# Side-chain changes in a minibinder for a cyanobacterial DUF7734 protein

The target is a DUF7734 domain-containing protein from Cyanophyceae, possibly represented here by a single domain. Its binding site combines strands bearing nonpolar side chains and serines with neighbouring loops and a little helix surface.

Target sequence: MSPLQQLEAYSQQHPQEVLLVSARWLDGANREQEDCVMVFKGFSSSLMHSTAVDPDLPVLPTQAEILTIDRLASPYHPDQPQYLEQNLTWEGFVAQYLNIG

Starting minibinder, 88 residues: QSLEEQLKRIITYHARRIEKKVREDPEFPVEERIERLRDFKPQIVALFEYPARAGKSDEEIERAKRGASEAFEEQVKEIREVKRELDN

Co-folded model of the target and the binder:
């Protein structure tokens, strides 16, 4: 499972939360790309890139590095965000919320 | 690209992923996933509505909301048709 797929699964189990995910990668021309992705109720949507309708294309490329994850209370309003936690690293999120052993 | 087109693309993308899972897994909980997509829709509308309001009329925003809802209903109809055919 990709990191984004794992975050989508988390969001299915926590329908009261919205995740904002900051990511970056190098494209095929070695140019730096970035995105912010909203994750909610098992779905994700890019905020900075257009959406292809091809279901086989992931929202983030597989090589994308997750920089930060913010947890917010649903619903997300950009003018009045209700942050539960900000600036989690991927590793911190995994340790706190995805490792249940 | 218009707000309406952006929202329709997002809805269509996720609906097609649901349809793909319906084809791949006979135990896939299709009605639950449709319900979750229905809940996701107003959140993406709100998300894209805030920046769009700076240059959009109320009529353009309402048209985009209707377009997103129409795309959702069309895609749900197709997902259910696929499920029905596979169950037969």
């Amino acid at each position: 499972m990709s990191p984004l797929q794992q975050l989508e699964a988390y969001s299915q189990q926590h329908p009261q939360e919205v995740l904002l995910v900051s990511a970056r990668w190098l494209d095929g021309a070695n140019r730096e790309q970035e995105d912010c992705v909203m994750v909610f109720k098992g779905f994700s949507s890019s905020l900075m890139h257009s959406t292809a309708v091809d279901p086989d294309l992931p929202v983030l490329p597989t090589q994308a590095e997750i920089l930060t994850i913010d947890r917010l209370a649903s619903p997300y309003h950009p003018d009045q965000p209700q942050y539960l936690e900000q600036n989690l690293t991927w590793e911190g999120f995994v340790a706190q919320y995805l490792n249940i052993g | 690209q218009s707000l309406e087109e952006q929202l329709k693309r997002i809805i269509t993308y996720h609906a097609r992923r649901i349809e793909k899972k319906v084809r791949e897994d006979p135990e896939f909980p299709v009605e639950e996933r449709i319900e979750r997509l229905r809940d996701f829709k107003p959140q993406i509308v709100a998300l894209f509505e805030y920046p769009a309001r700076a240059g959009k009329s109320d009529e353009e925003i309402e048209r985009a909301k209707r377009g997103a809802s129409e795309a959702f209903e069309e895609q749900v109809k197709e997902i259910r048709e696929v499920k029905r055919e596979l169950d037969n």

The binder's first helix lies along the target loop around Val53 and Pro55, while its second crosses target Met38, Phe40 and Phe43. All structures and outcomes described here come from computation, and none from experiment. Each candidate makes one change to the best design so far and is compared with it.

## 1. Leucine 37 to isoleucine

Modelling suggests that changing leucine 37 to isoleucine costs the binder affinity. Either side chain reaches target Phe43 from the second helix, but binder Ile18 loses its contact with that ring. Branching nearer the backbone may disturb the packing around it.

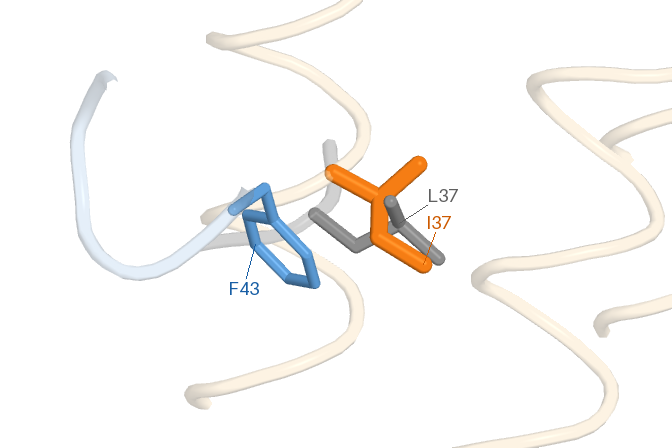
Leucine 37 (gray) to isoleucine (orange), with target Phe43 (blue). Each close-up shows one of several predicted models, with close polar atoms joined by dashes; some don't hold up in repeat predictions, and the text doesn't count them.

## 2. Aspartate 39 to valine

With aspartate 39 changed to valine, the binder is predicted to grip the target less well. This second-helix aspartate forms a salt bridge with target Lys41. Valine touches target Lys41 and Phe40 but carries no charge, and its nonpolar contact apparently cannot replace the ion pair.

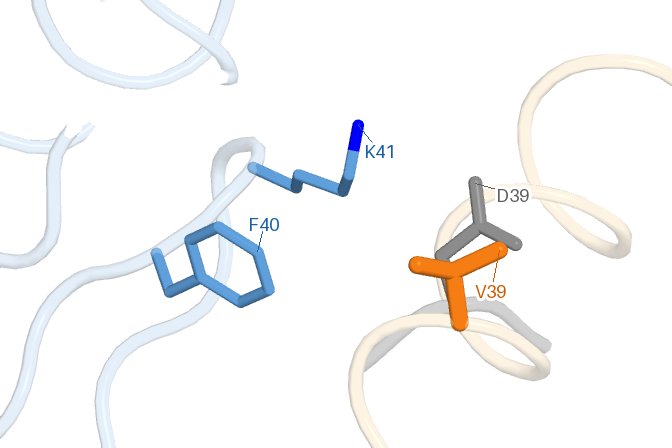
Aspartate 39 to valine, with target Phe40 and Lys41.

## 3. Phenylalanine 40 to arginine

Bearing the change of phenylalanine 40 to arginine, the binder is expected to bind far less strongly. The original ring projects from the second helix onto target Met38, Phe40, Phe43, Ser44 and Ser45. The arginine variant cannot be placed reliably, so its contacts are unknown, but burying a charge in this largely nonpolar patch is probably costly.

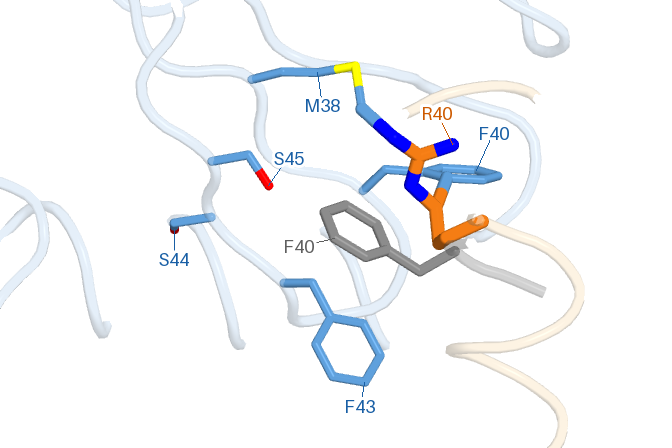
Phenylalanine 40 to arginine, with target Met38, Phe40 and Phe43.

## 4. Phenylalanine 40 to tryptophan

Predicted affinity falls after the change of phenylalanine 40 to tryptophan. The larger ring keeps most of the same partners but loses target Ser44, and binder Arg36 no longer rests against target Lys41. The patch seems to accept another aromatic group more readily than a charge, while fitting phenylalanine better.

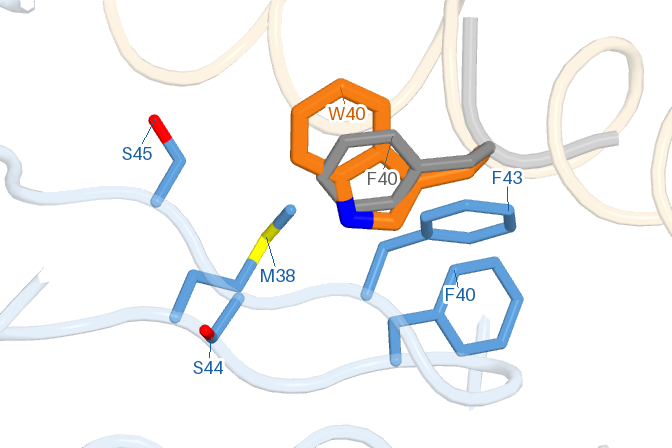
Phenylalanine 40 to tryptophan, with target Met38, Phe40, Phe43, Ser44 and Ser45.

## 5. Histidine 14 to asparagine

Modelling suggests a large gain in affinity on changing histidine 14 to asparagine. From the first helix, both residues touch target Phe43 and hydrogen-bond to the backbone of target Ser44, although asparagine no longer presses against that serine. The smaller amide plausibly makes the bond with less crowding. This candidate replaces the starting sequence as the best design so far.

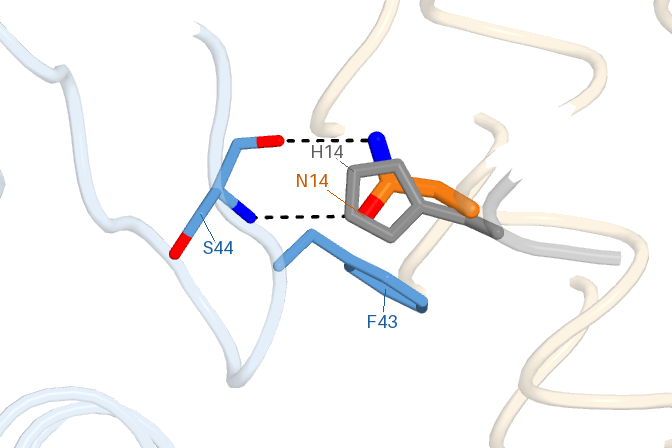
Histidine 14 to asparagine, with target Phe43 and Ser44.

## 6. Glutamine 1 to threonine

With glutamine 1 changed to threonine, the modelled grip is about the same. The terminal glutamine only grazes target Ser50, and threonine finds no lasting partner, so little appears to be at stake. The change is not kept.

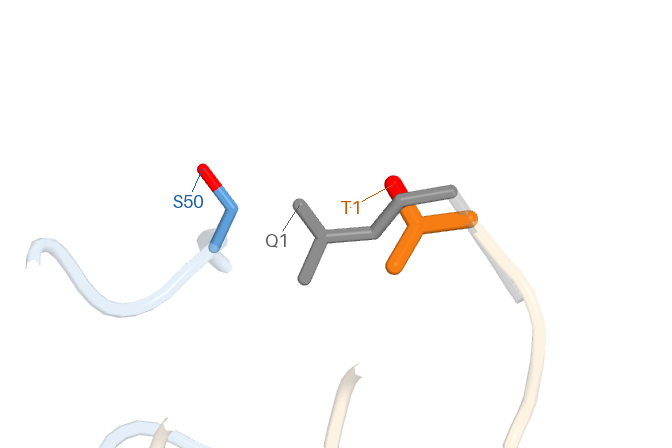
Glutamine 1 to threonine, with target Ser50.

## 7. Asparagine 14 to phenylalanine

Carrying the change of asparagine 14 to phenylalanine, the binder is predicted to bind much more weakly. The ring touches target Phe43 and Ser44 but cannot form the backbone hydrogen bond. Binder Arg9, Thr12 and Tyr13 also lose contact with target Val53, suggesting that the added bulk shifts the first helix against the loop. Asparagine stays.

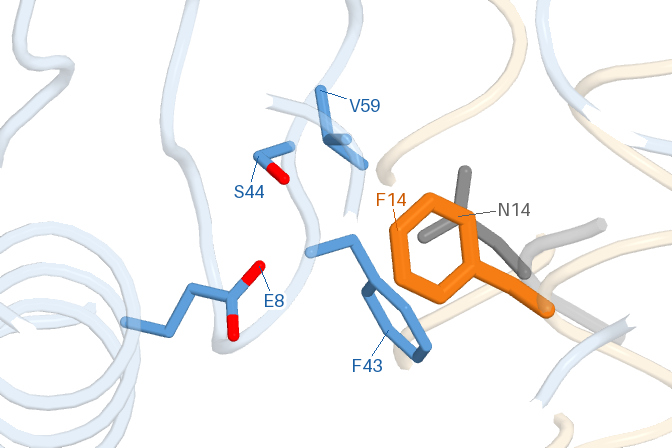
Asparagine 14 to phenylalanine, with target Glu8, Phe43, Ser44 and Val59.

## 8. Arginine 36 to alanine

Computed affinity improves after the change of arginine 36 to alanine. On the second helix, arginine touches target Lys41 and hydrogen-bonds to the backbone of target Gln12. Alanine gives up that bond but sits against both Lys41 and Phe43 of the target, while binder Arg33 now contacts Gln12. Removing a long, positive side chain beside a lysine may relieve both crowding and repulsion. Ala36 is carried forward with Asn14.

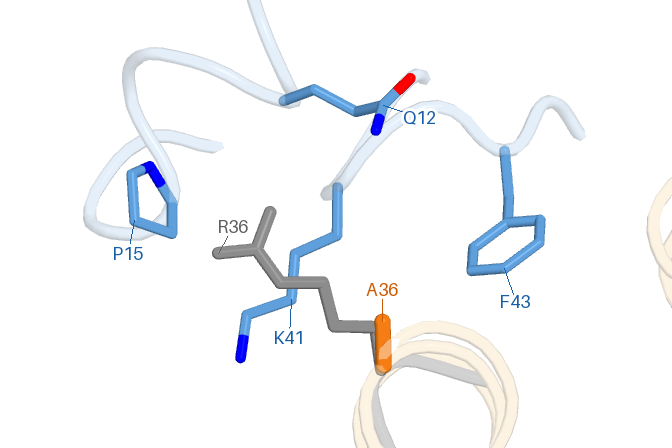
Arginine 36 to alanine, with target Gln12, Lys41 and Phe43.

## 9. Alanine 71 to valine

Modelling suggests that the binder retains its affinity on changing alanine 71 to valine. This position lies on the third helix, where neither residue makes sustained contact with the target. Alanine remains in place.

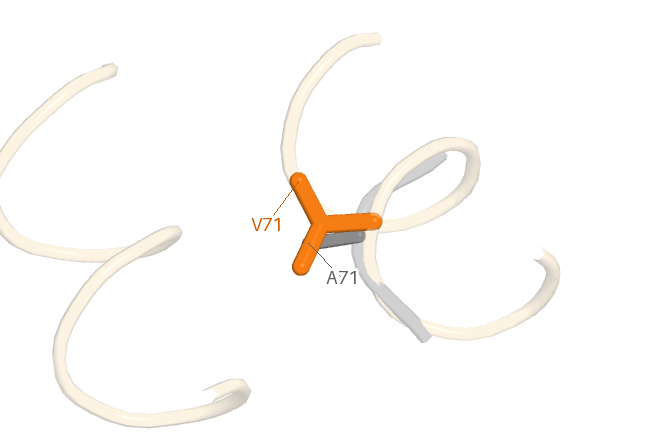
Alanine 71 to valine, with no target residue near enough to show.

## 10. Tyrosine 13 to arginine

With tyrosine 13 changed to arginine, the binder is expected to hold the target about as well. Tyrosine extends from the first helix across target Thr51, Val53, Asp54, Pro55 and Val59, and hydrogen-bonds to the backbone of target Leu57. Arginine covers less of this loop but keeps that bond and adds others to the backbone of target Ala52 and Asp54. The gains and losses may cancel, and tyrosine is retained.

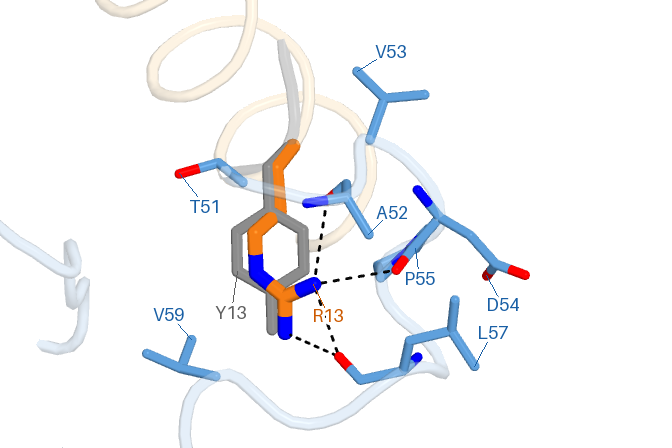
Tyrosine 13 to arginine, with target Thr51 through Pro55, Leu57 and Val59.

## 11. Tyrosine 13 to histidine

Bearing the change of tyrosine 13 to histidine, the binder has roughly unchanged predicted binding strength. Histidine still touches target Thr51 and Pro55, and bonds to the target backbone at Ala52 and Asp54 instead of Leu57. The loop thus seems to offer alternative partners to different polar side chains. This change is also set aside.

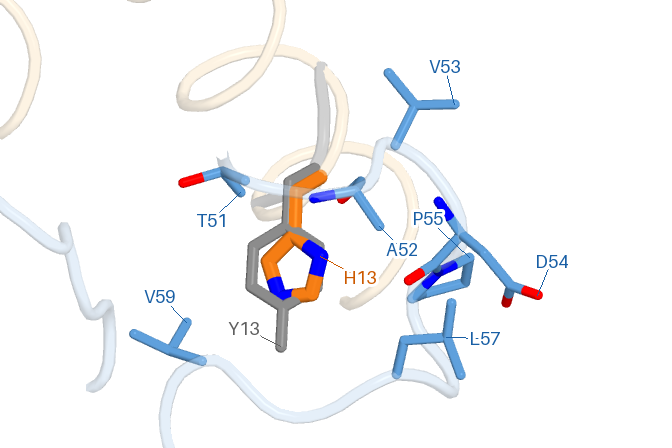
Tyrosine 13 to histidine, with target Thr51 through Pro55, Leu57 and Val59.

## 12. Isoleucine 10 to valine

Predicted affinity is essentially unchanged after isoleucine 10 becomes valine. Both meet target Ser45 from the first helix, so the extra carbon of isoleucine appears dispensable. The best design so far keeps isoleucine.

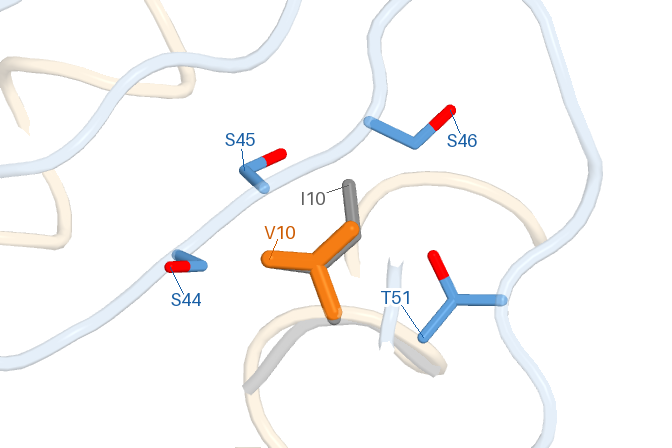
Isoleucine 10 to valine, with target Ser44, Ser45, Ser46 and Thr51.

## 13. Arginine 16 to leucine

Modelling indicates that affinity holds on changing arginine 16 to leucine. Leucine preserves this first-helix position's contacts with target Val53 and Pro55 but loses the hydrogen bond to the Val53 backbone. Nonpolar contact may therefore be what matters most here. The change is not carried forward.

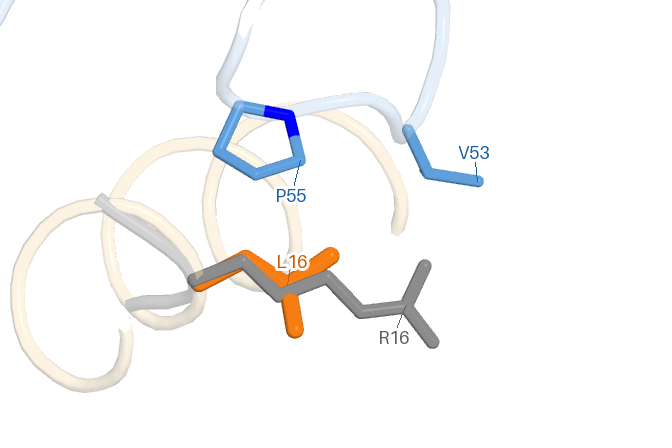
Arginine 16 to leucine, with target Val53 and Pro55.

## 14. Glutamine 1 to serine

With glutamine 1 changed to serine, the predicted grip is much the same. In the best design so far, glutamine hydrogen-bonds to target Ser50, whereas serine has no persistent contact. A bond from a presumably mobile chain end seems to contribute little. Glutamine stays.

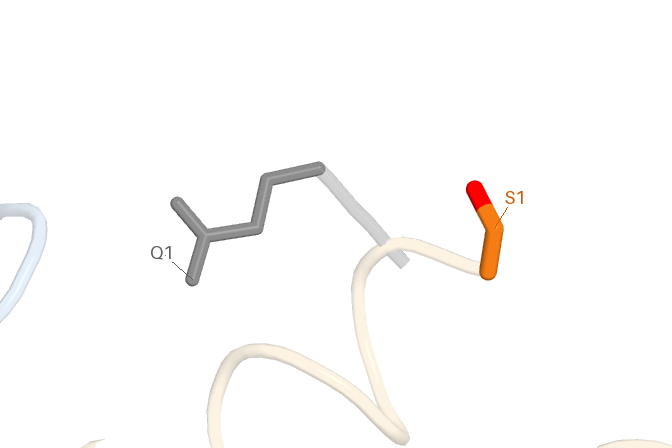
Glutamine 1 to serine, with the previous binder superimposed on the new pose and no target residue near enough to show.

## 15. Leucine 47 to phenylalanine

Carrying the change of leucine 47 to phenylalanine, the binder is expected to bind with similar strength. This second-helix leucine touches target Met38, Leu47 and Tyr76. The ring keeps those partners and also reaches target Leu20 and Cys36, yet the wider contact brings no evident benefit, and the change is not adopted.

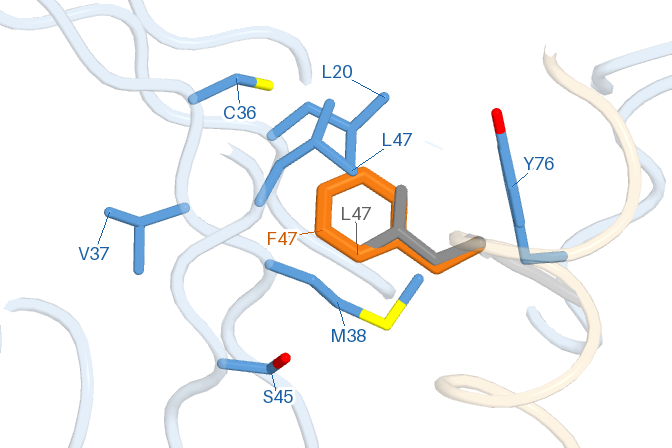
Leucine 47 to phenylalanine, with target Leu20, Cys36, Met38, Leu47 and Tyr76.

## 16. Leucine 47 to alanine

Computed affinity rises after the change of leucine 47 to alanine. Alanine still touches target Leu47 and Tyr76 but leaves target Met38, which binder Phe40 and Ile44 now contact. Binder Ala46 also meets target Pro78. A very short side chain may let the second helix settle so that its neighbours fit better. The change is kept.

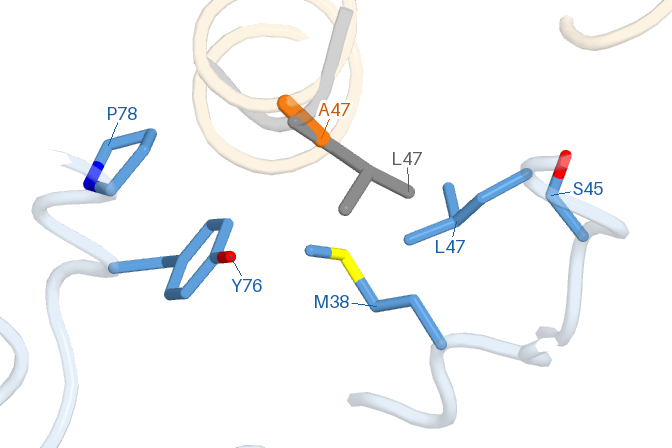
Leucine 47 to alanine, with target Met38, Leu47, Tyr76 and Pro78.

## The resulting design

The best design overall combines histidine 14 to asparagine, arginine 36 to alanine and leucine 47 to alanine. It is predicted to bind far better than the starting design, and its interface is modelled with confidence.

Final sequence: QSLEEQLKRIITYNARRIEKKVREDPEFPVEERIEALRDFKPQIVAAFEYPARAGKSDEEIERAKRGASEAFEEQVKEIREVKRELDN

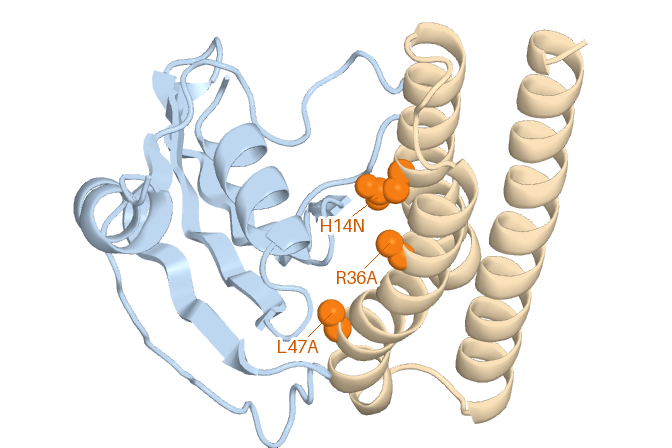
The final complex, with the target in pale blue, the binder in pale orange and side chains that differ from the start as orange spheres.

## What the target asks of a binder

On the binder's second helix, the predictions favour phenylalanine at 40 over the target's nonpolar strand surface, leucine at 37 against target Phe43, and aspartate at 39 paired with target Lys41. They favour alanine at 36 and 47, where longer side chains may hinder the fit of neighbouring residues.

On the first helix, they favour a compact hydrogen-bonding residue, asparagine, at 14, facing the backbone of target Ser44. The positions facing the target loop are more permissive: 13 accepts tyrosine, arginine or histidine, each bonding to the backbone, and 16 accepts arginine or leucine. The changes tried at 1, 10 and 71 make little difference.

The predictions weigh most heavily against arginine at 40 and phenylalanine at 14. They also disfavour enlarging 40 to tryptophan, placing isoleucine at 37 and trading the charge at 39 for valine.